# A minibinder against DNA-3-methyladenine glycosylase II

The surface this binder covers is mostly helical, with short loops and a mixture of aromatic side chains, alanines and arginines. It belongs to DNA-3-methyladenine glycosylase II, a DNA repair enzyme from Actinomycetes.

Target sequence, possibly a single domain: MPGALDAHELVVRALVGQQVSVASARTALGRLAEALGEPLGTTGRPGPAPIDADGPRRLFPTPAAIAAEGASVLRGPAARIRTIVDVCARLASGDLVVAPERERHELRADLLAVPGIGPWTAGYLAMRVTREPDELLVSDLALRNGAARLGLPADQRGLAERGAAWAPWRSYASMHLWRAASA

Starting binder, 93 residues: QHHFVDFDWEAGFFRSALRFARRLARSDELPMRQLEGAEELLSNIADMLERDYEEAEAEGDPDFEEELRVYRSLIRLAEKVLRELRRVIRAKS

Predicted complex (target, then binder):
């Protein structure tokens, strides 16, 4: 089983998809792949059909390609675009190492160090990359704020005790609480 | 919203919850509390998926018909899993 998508691709897809509709995320990702992705090993074929084509005919762009040209393709708030481009530059240079085998808390700390990535985003990305299924991050203030909005205990100990019932799916619970905090 | 990138994780959770429910149905060893927790989480995530579907549908872009189909498929899976979880919960309560 692959681990399966490139962890770099996972991070970029997640960042592009934050705070936009599914439709908007698909459009943005399609534009990135169409503009910056390498063709799927085919020579002499016509380019892919317009953006509404049936499937990907291009590899997802490399971090280097997005770092160099992503700002000309991405749309949305400038600060978010800068963060995506900066992450890709750090991935391309090796200054940021993102891989599924990383220890989750170390990866989170490295992500948090990137300007424009806050504690919530860093924790979310680290969980997605390492595929940790069962971590309730009760120390995270945003998570506790989400708990409060859902009428759950908002202190660390109380939330940990209530969250025991969500094992072995506590990472999914964390995502749900973070979503509730954002609403 | 994180919906496009999250579908594989959400489908994985739904299938995991279903396997757990089936194990509990065959055994009294598993705690009822965790099954009730799974039902709670799945119900809230399914509500979120329905809202996301409504938002995507309201945009009305014909280029997103495939995505709407994926949404409907995932919502149907969630409904199936919820029915099975609830059946097991009732049988054991």
């Amino acid at each position: 089983m692959p681990g399966a998508l490139d962890a770099h691709e996972l991070v970029v897809r997640a960042l592009v998809g934050q705070q936009v509709s599914v439709a908007s995320a698909r459009t943005a990702l399609g534009r990135l792949a169409e503009a910056l992705g390498e063709p799927l090993g085919t020579t002499g074929r016509p380019g892919p059909a317009p953006i509404d084509a049936d499937g990907p005919r291009r590899l997802f762009p490399t971090p280097a390609a997005i770092a160099a040209e992503g700002a000309s393709v991405l749309r949305g708030p400038a600060a978010r675009i800068r963060t995506i481009v900066d992450v890709c530059a750090r991935l391309a240079s090796g200054d940021l190492v993102v891989a599924p085998e990383r220890e989750r808390h170390e990866l989170r700390a490295d992500l948090l160090a990137v300007p424009g990535i806050g504690p919530w985003t860093a924790g979310y990305l680290a969980m997605r990359v390492t595929r940790e299924p069962d971590e309730l991050l009760v120390s995270d203030l945003a998570l506790r704020n989400g708990a409060a909005r859902l009428g759950l205990p908002a202190d660390q100990r109380g939330l940990a005790e209530r969250g025991a019932a969500w094992a072995p799916w506590r990472s999914y619970a964390s995502m749900h609480l973070w979503r509730a905090a954002s609403a | 919203q994180h919906h496009f990138v999250d579908f594989d994780w959400e489908a994985g959770f739904f299938r995991s919850a279903l396997r757990f429910a089936r194990r509990l149905a065959r055994s009294d060893e598993l705690p009822m509390r965790q099954l009730e927790g799974a039902e709670e989480l799945l119900s809230n995530i399914a509500d979120m998926l329905e809202r996301d579907y409504e938002e995507a549908e309201a945009e009305g872009d014909p280029d997103f018909e495939e995505e709407l189909r994926v949404y409907r498929s995932l919502i149907r899976l969630a409904e199936k899993v919820l029915r099975e979880l609830r059946r097991v919960i009732r049988a054991k309560s």

However plausible they look, all structures and binding effects here are computed, not measured. The starting binder has no reliably modelled position on the target. Each design makes substitutions in the best design so far, and they are carried forward only where stated.

## Helix 1 and the binder's framework

What does p.Gly12Arg do in helix 1?

Prediction: It is expected to impair binding. Neither version can be placed reliably on the target, so contacts cannot explain why.

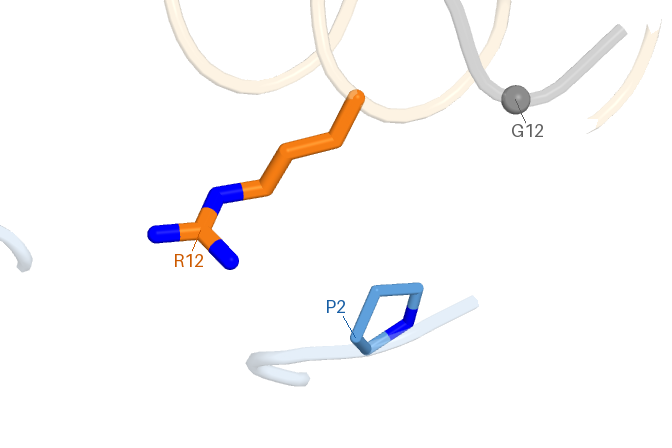
The p.Gly12Arg site, old binder overlaid on the new pose, with the old residue gray, the new orange and target Pro2 blue. Each close-up shows one of several predicted models, with close polar atoms joined by dashes; the text follows the consensus of the predictions, so the two can differ.

How does p.Phe13Ile + p.Phe64Tyr fare, in helix 1 and a loop?

Prediction: This design is less likely to bind, by the model. One aromatic ring disappears and another gains a hydroxyl, but the binder's placement stays uncertain, leaving the cause open.

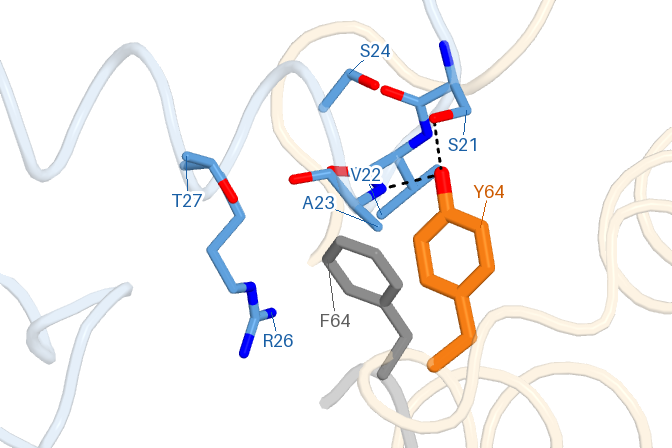
The p.Phe64Tyr substitution near target Ser21, Val22 and Arg26.

What follows from p.Leu30Ser + p.Glu84Ala, in a loop and helix 3?

Prediction: The pair is predicted to improve binding greatly, and both substitutions are carried forward. The binder now has a defined position, yet neither new residue consistently touches the target. An indirect effect on loop shape or helix stability is possible, and neither substitution can be credited alone.

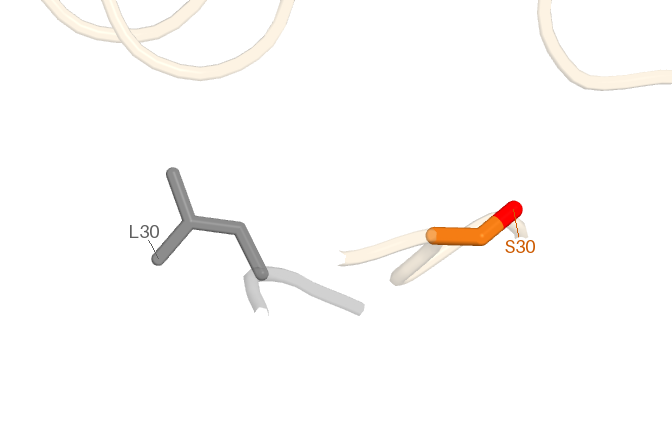
The p.Leu30Ser site, old binder overlaid on the new pose, with no target residue close enough to draw.

## The N-terminal loop and the starts of helices 2 and 3

What happens with p.Gln34Tyr in helix 2?

Prediction: Binding becomes far less likely, by the model. Binder Gln34 only grazes target Ala165 and Ala167, and with tyrosine the binder has no dependable placement. Such light contacts do not explain so large an effect.

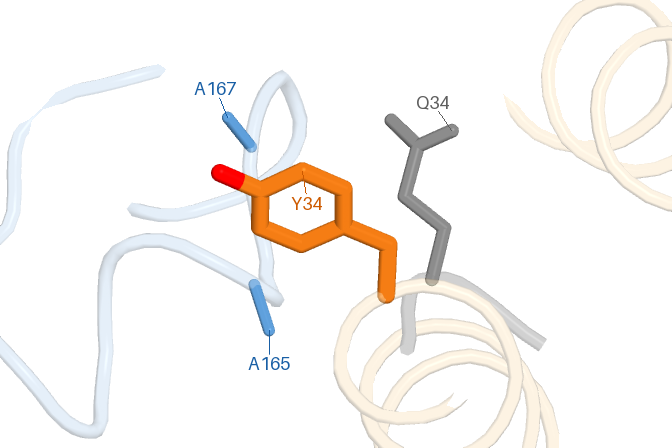
The p.Gln34Tyr substitution beside target Ala165 and Ala167.

How does p.Phe4Glu, in the N-terminal loop, affect binding?

Prediction: It is predicted to impair binding. Binder Phe4 rests against target Ala14, Gly17, Trp120 and Tyr124, whereas glutamate only skims the area. Target Tyr124 also loses its hydrogen bond to binder Asp6 and its packing with binder Asp6 and Trp9. A carboxylate probably cannot replace a ring on this largely nonpolar patch.

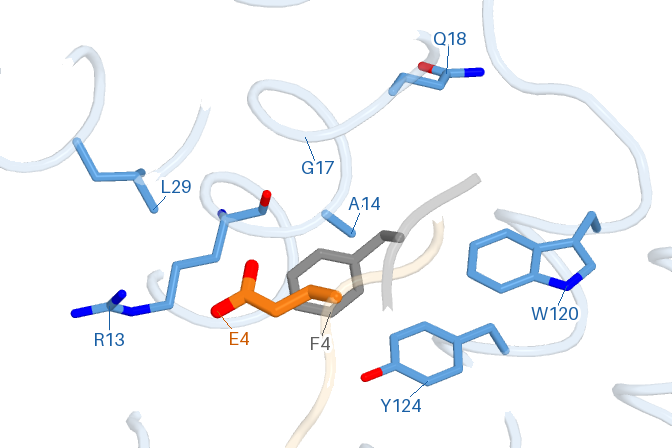
The p.Phe4Glu substitution among target Ala14, Gly17, Trp120 and Tyr124.

What about p.Asp6Val + p.Phe20Ile, in that loop and helix 1?

Prediction: The model finds this design much less likely to bind and cannot place it reliably. Binder Asp6 had a hydrogen bond to target Tyr124 and a salt bridge to target Arg128, neither possible for valine's side chain. Binder Phe20 lay against target Trp169. Losing either the charge or the ring could be responsible.

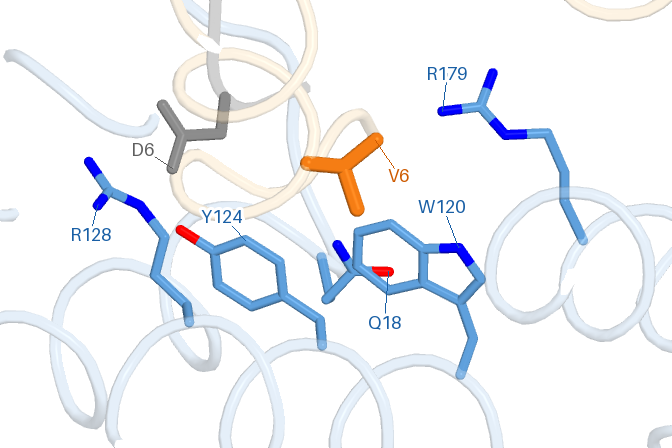
The p.Asp6Val variant overlaid on the earlier pose, near target Tyr124 and Arg128.

What does p.Glu67Phe do in helix 3?

Prediction: It is predicted to impair binding severely. Binder Glu67 sits against target Val22, and with phenylalanine no trustworthy arrangement emerges. The rigid ring may fit poorly here despite the nonpolar neighbor.

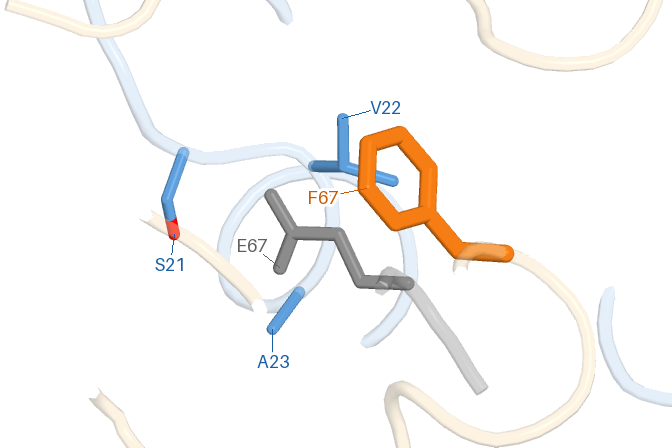
The p.Glu67Phe substitution beside target Ser21, Val22 and Ala23.

## The face of helix 2

How does p.Asn44Ser fare, midway along helix 2?

Prediction: The design is far more likely to bind, by the model, and Ser44 is carried forward. Asparagine packed against target His176; serine keeps that contact and adds a hydrogen bond. Its shorter side chain may position a hydroxyl well for the histidine ring. The gain comes although binder Trp9 loses packing with target Tyr124 and a hydrogen bond to target Tyr172.

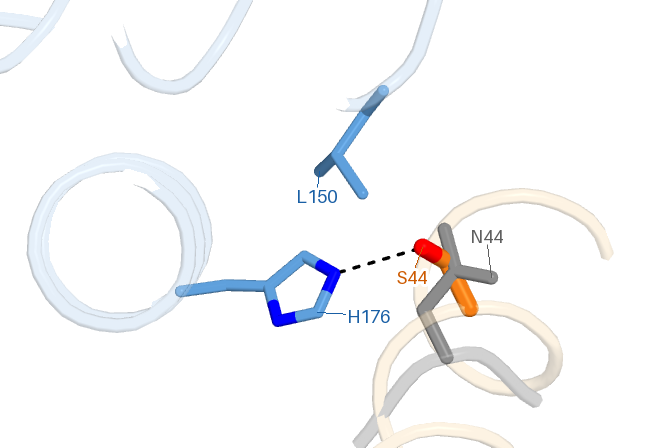
The p.Asn44Ser substitution near target Leu150 and His176.

What follows from p.Leu41Tyr + p.Ile45Tyr on the same face?

Prediction: The pair is expected to impair binding greatly. Binder Tyr41 keeps leucine's contacts with target Trp166 and Ala173, reaches target Tyr172 and His176, and adds hydrogen bonds to the target backbone. Binder Tyr45, like isoleucine, meets target His176, but binder Ser44 stops packing there. Crowding by the two rings may outweigh the added contacts.

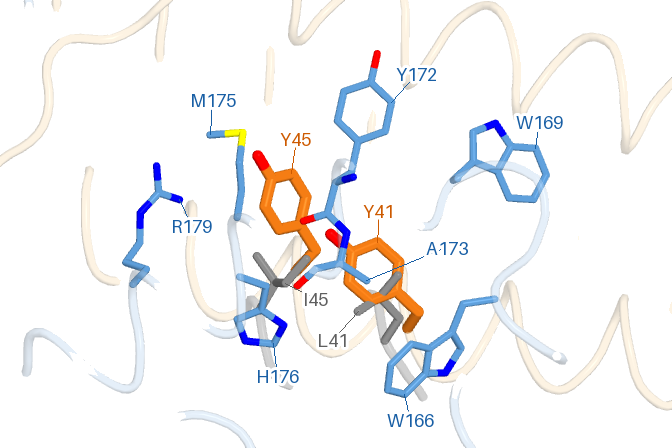
The p.Leu41Tyr + p.Ile45Tyr pair facing target Trp166, Tyr172, Ala173 and His176.

What happens with p.Glu40Ile, also in helix 2?

Prediction: Binding is much less likely, by the model. Binder Glu40 forms a salt bridge with target Arg162 and a hydrogen bond with target Trp166; isoleucine merely brushes target Leu152 and Arg162. The binder shifts, gaining contacts through its Val5 but losing some with target Trp169 and Ala180. The carboxylate probably helps hold the helix in register.

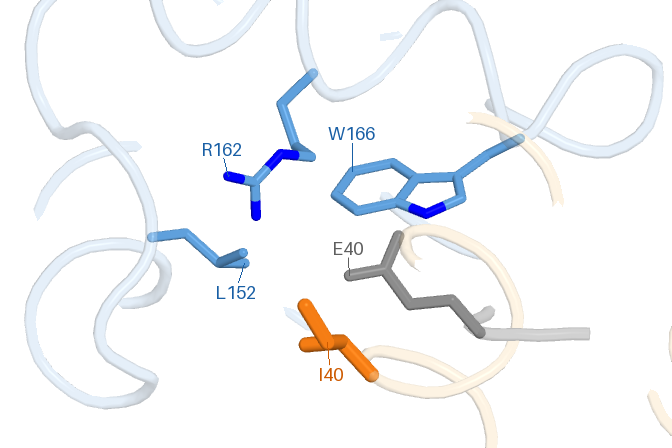
The p.Glu40Ile substitution near target Leu152, Arg162 and Trp166.

## Around the target's Ser21 and other sites

How does p.Glu67Lys + p.Tyr71Val fare in helix 3?

Prediction: It is predicted to impair binding sharply, and the binder's position becomes uncertain. Binder Glu67 lay against target Ser21 and Val22, while binder Tyr71 lightly touched target Arg179. Reversing a charge near an arginine-rich surface may hurt, as may removing the ring.

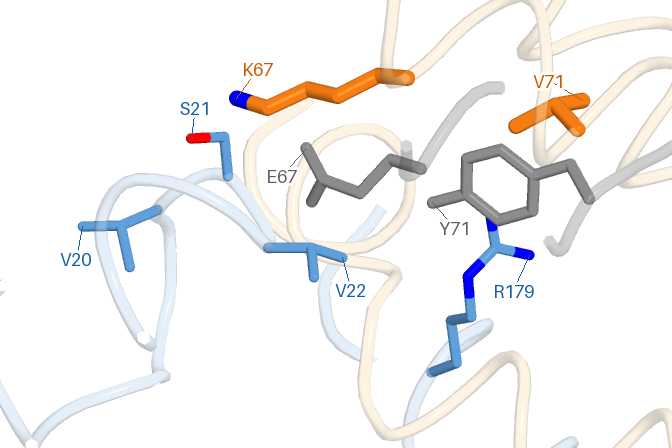
The p.Glu67Lys + p.Tyr71Val pair with target Ser21, Val22 and Arg179.

What does p.Phe64His do in the loop before helix 3?

Prediction: Modelled binding is essentially unchanged, so Phe64 stays. Either ring rests on target Ser21, suggesting that this contact tolerates some polarity. Target Arg179 switches its salt bridge from binder Asp52 to binder Glu10.

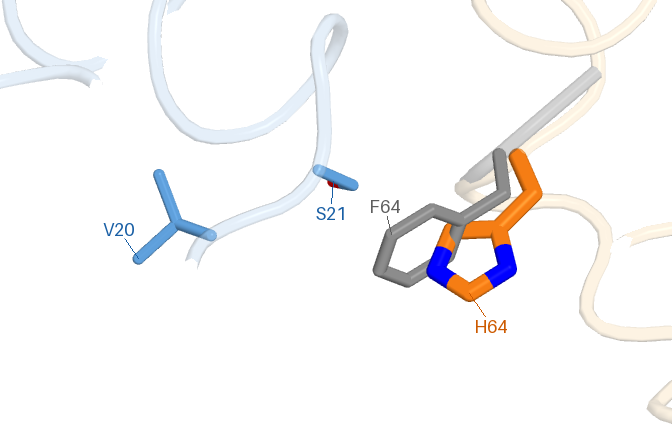
The p.Phe64His substitution beside target Val20 and Ser21.

What about p.Asp8Ile + p.Glu67Gln, in helices 1 and 3?

Prediction: The design is far less likely to bind, by the model, and has no reliable placement. Binder Asp8 grazed target Arg128, and binder Glu67 met target Ser21 and Val22. Glutamine roughly preserves size, so lost charge may matter, but two acids disappear together.

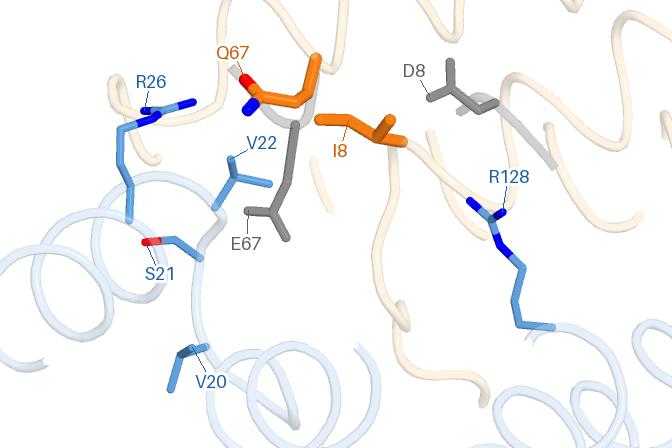
The p.Asp8Ile + p.Glu67Gln variant overlaid on the earlier pose, with target Ser21, Val22, Arg26 and Arg128.

What follows from p.Arg33Tyr + p.Asp63Leu, in helix 2 and the following loop?

Prediction: The pair is predicted to impair binding heavily. Binder Tyr33 packs more closely on target Ala165 than arginine did, but binder Leu63 loses the backbone hydrogen bond to target Ser21. The binder shifts, trading contacts elsewhere. Aspartate may support the loop's shape, though its role is not isolated.

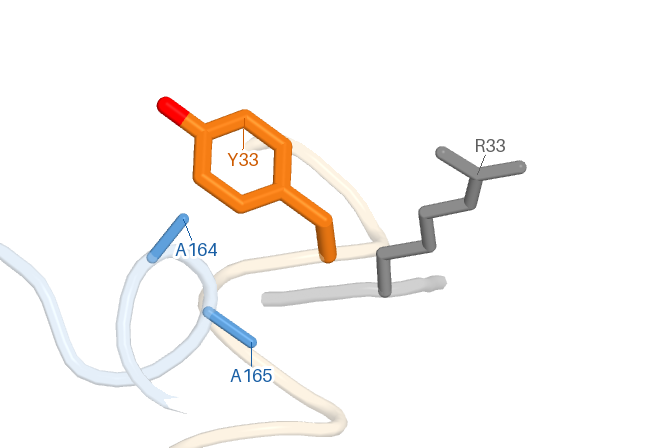
The p.Arg33Tyr substitution beside target Ala164 and Ala165.

How does p.Glu40Val + p.Phe64Leu fare in those same segments?

Prediction: The model makes binding far less likely and finds no convincing arrangement. Valine cannot reproduce binder Glu40's polar links to target Arg162 and Trp166, and leucine removes the ring resting on target Ser21. Given the p.Glu40Ile result, losing the glutamate could suffice, but leucine may contribute.

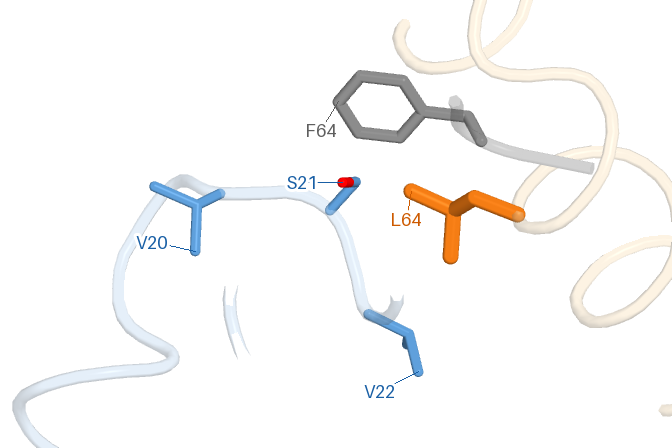
The p.Phe64Leu variant overlaid on the earlier pose, near target Val20, Ser21 and Val22.

## The rim and the face of helix 1

What happens with p.Gln1Asn + p.Arg33Met, at the N-terminus and in helix 2?

Prediction: The design is about as likely to bind, by the model, and is not kept. Binder residue 1 loosens its contact with target Gln19, while binder residue 33 settles closer to target Ala165. These effects may be minor or may cancel.

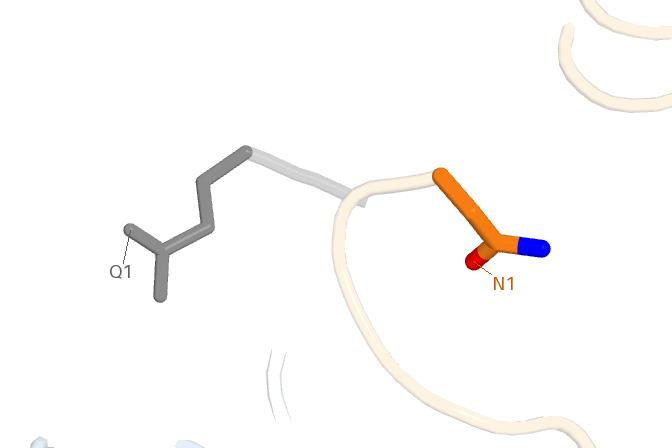
The p.Gln1Asn site, old binder overlaid on the new pose, with no target residue close enough to draw.

What does p.Trp9Tyr + p.Ala17Val do in helix 1?

Prediction: It is predicted to improve binding, and both substitutions are carried forward. Binder Tyr9 keeps tryptophan's packing with target Arg128 and Tyr172, exchanging target Met127, Ser171 and Met175 for Tyr124. Binder Val17 leans on target Trp169, which alanine scarcely reached. The smaller ring, the fuller nonpolar contact or both may help.

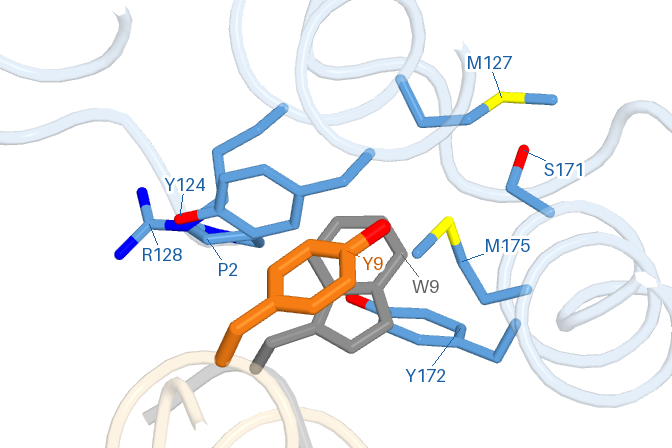
The p.Trp9Tyr substitution among target Tyr124, Met127, Arg128 and Tyr172.

How does p.Gln34Arg fare in helix 2?

Prediction: Expected binding stays about level, so Gln34 remains. Both residues only skim target Ala165, Ala167 and Pro168. Binder Tyr9 gains packing with target Met175, while binder Arg33 loses it with target Ala165. Flexibility may let arginine fit where tyrosine fared poorly.

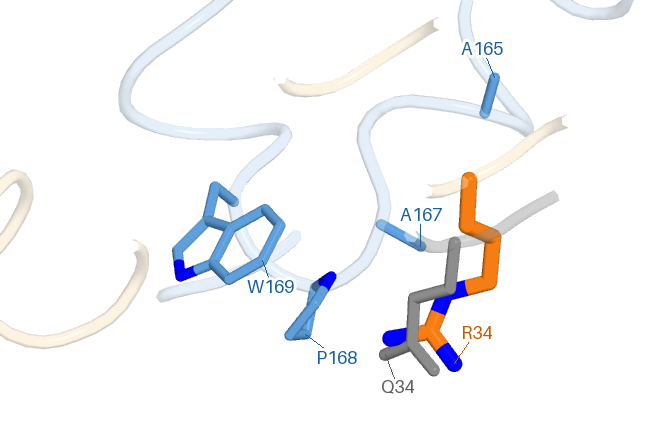
The p.Gln34Arg substitution near target Ala165, Ala167 and Pro168.

## The whole interface

The best design overall carries p.Trp9Tyr + p.Ala17Val + p.Leu30Ser + p.Asn44Ser + p.Glu84Ala. By the model, it is far more likely to bind than the start, and its interface is confidently predicted.

Final sequence: QHHFVDFDYEAGFFRSVLRFARRLARSDESPMRQLEGAEELLSSIADMLERDYEEAEAEGDPDFEEELRVYRSLIRLAEKVLRALRRVIRAKS

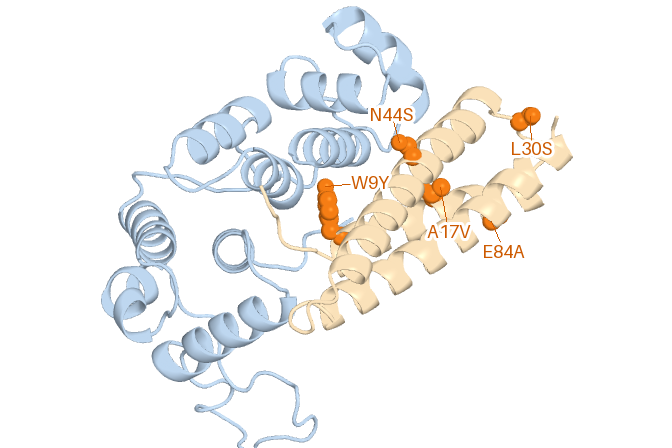
The final complex, target pale blue and binder pale orange, with side chains that differ from the start as orange spheres.

The predictions favor nonpolar cover for the target's aromatic residues. Binder Phe4 meets target Trp120 and Tyr124, binder Tyr9 and Phe13 meet target Tyr172, and binder Phe13, Val17 and Phe20 gather around target Trp169. On helix 2, they favor a small hydrogen-bonding residue at position 44 facing target His176, flanked by the binder's aliphatic Leu41, Ile45 and Met48.

Around these, the predictions favor keeping acids. Binder Asp6, Glu40 and Glu66 pair with target Arg128, Arg162 and Arg26, respectively, while binder Asp63, Glu67 and a ring at position 64 engage the target's Ser21 and Val22 region. Among the acids, only Glu40 and Glu67 are supported by single substitutions. Binder Ser30 and Ala84 are best kept together, despite lacking steady target contacts.

The predictions argue against replacing those acids with hydrophobic residues, putting glutamate at binder position 4, or introducing tyrosine at position 34 or at 41 and 45 together.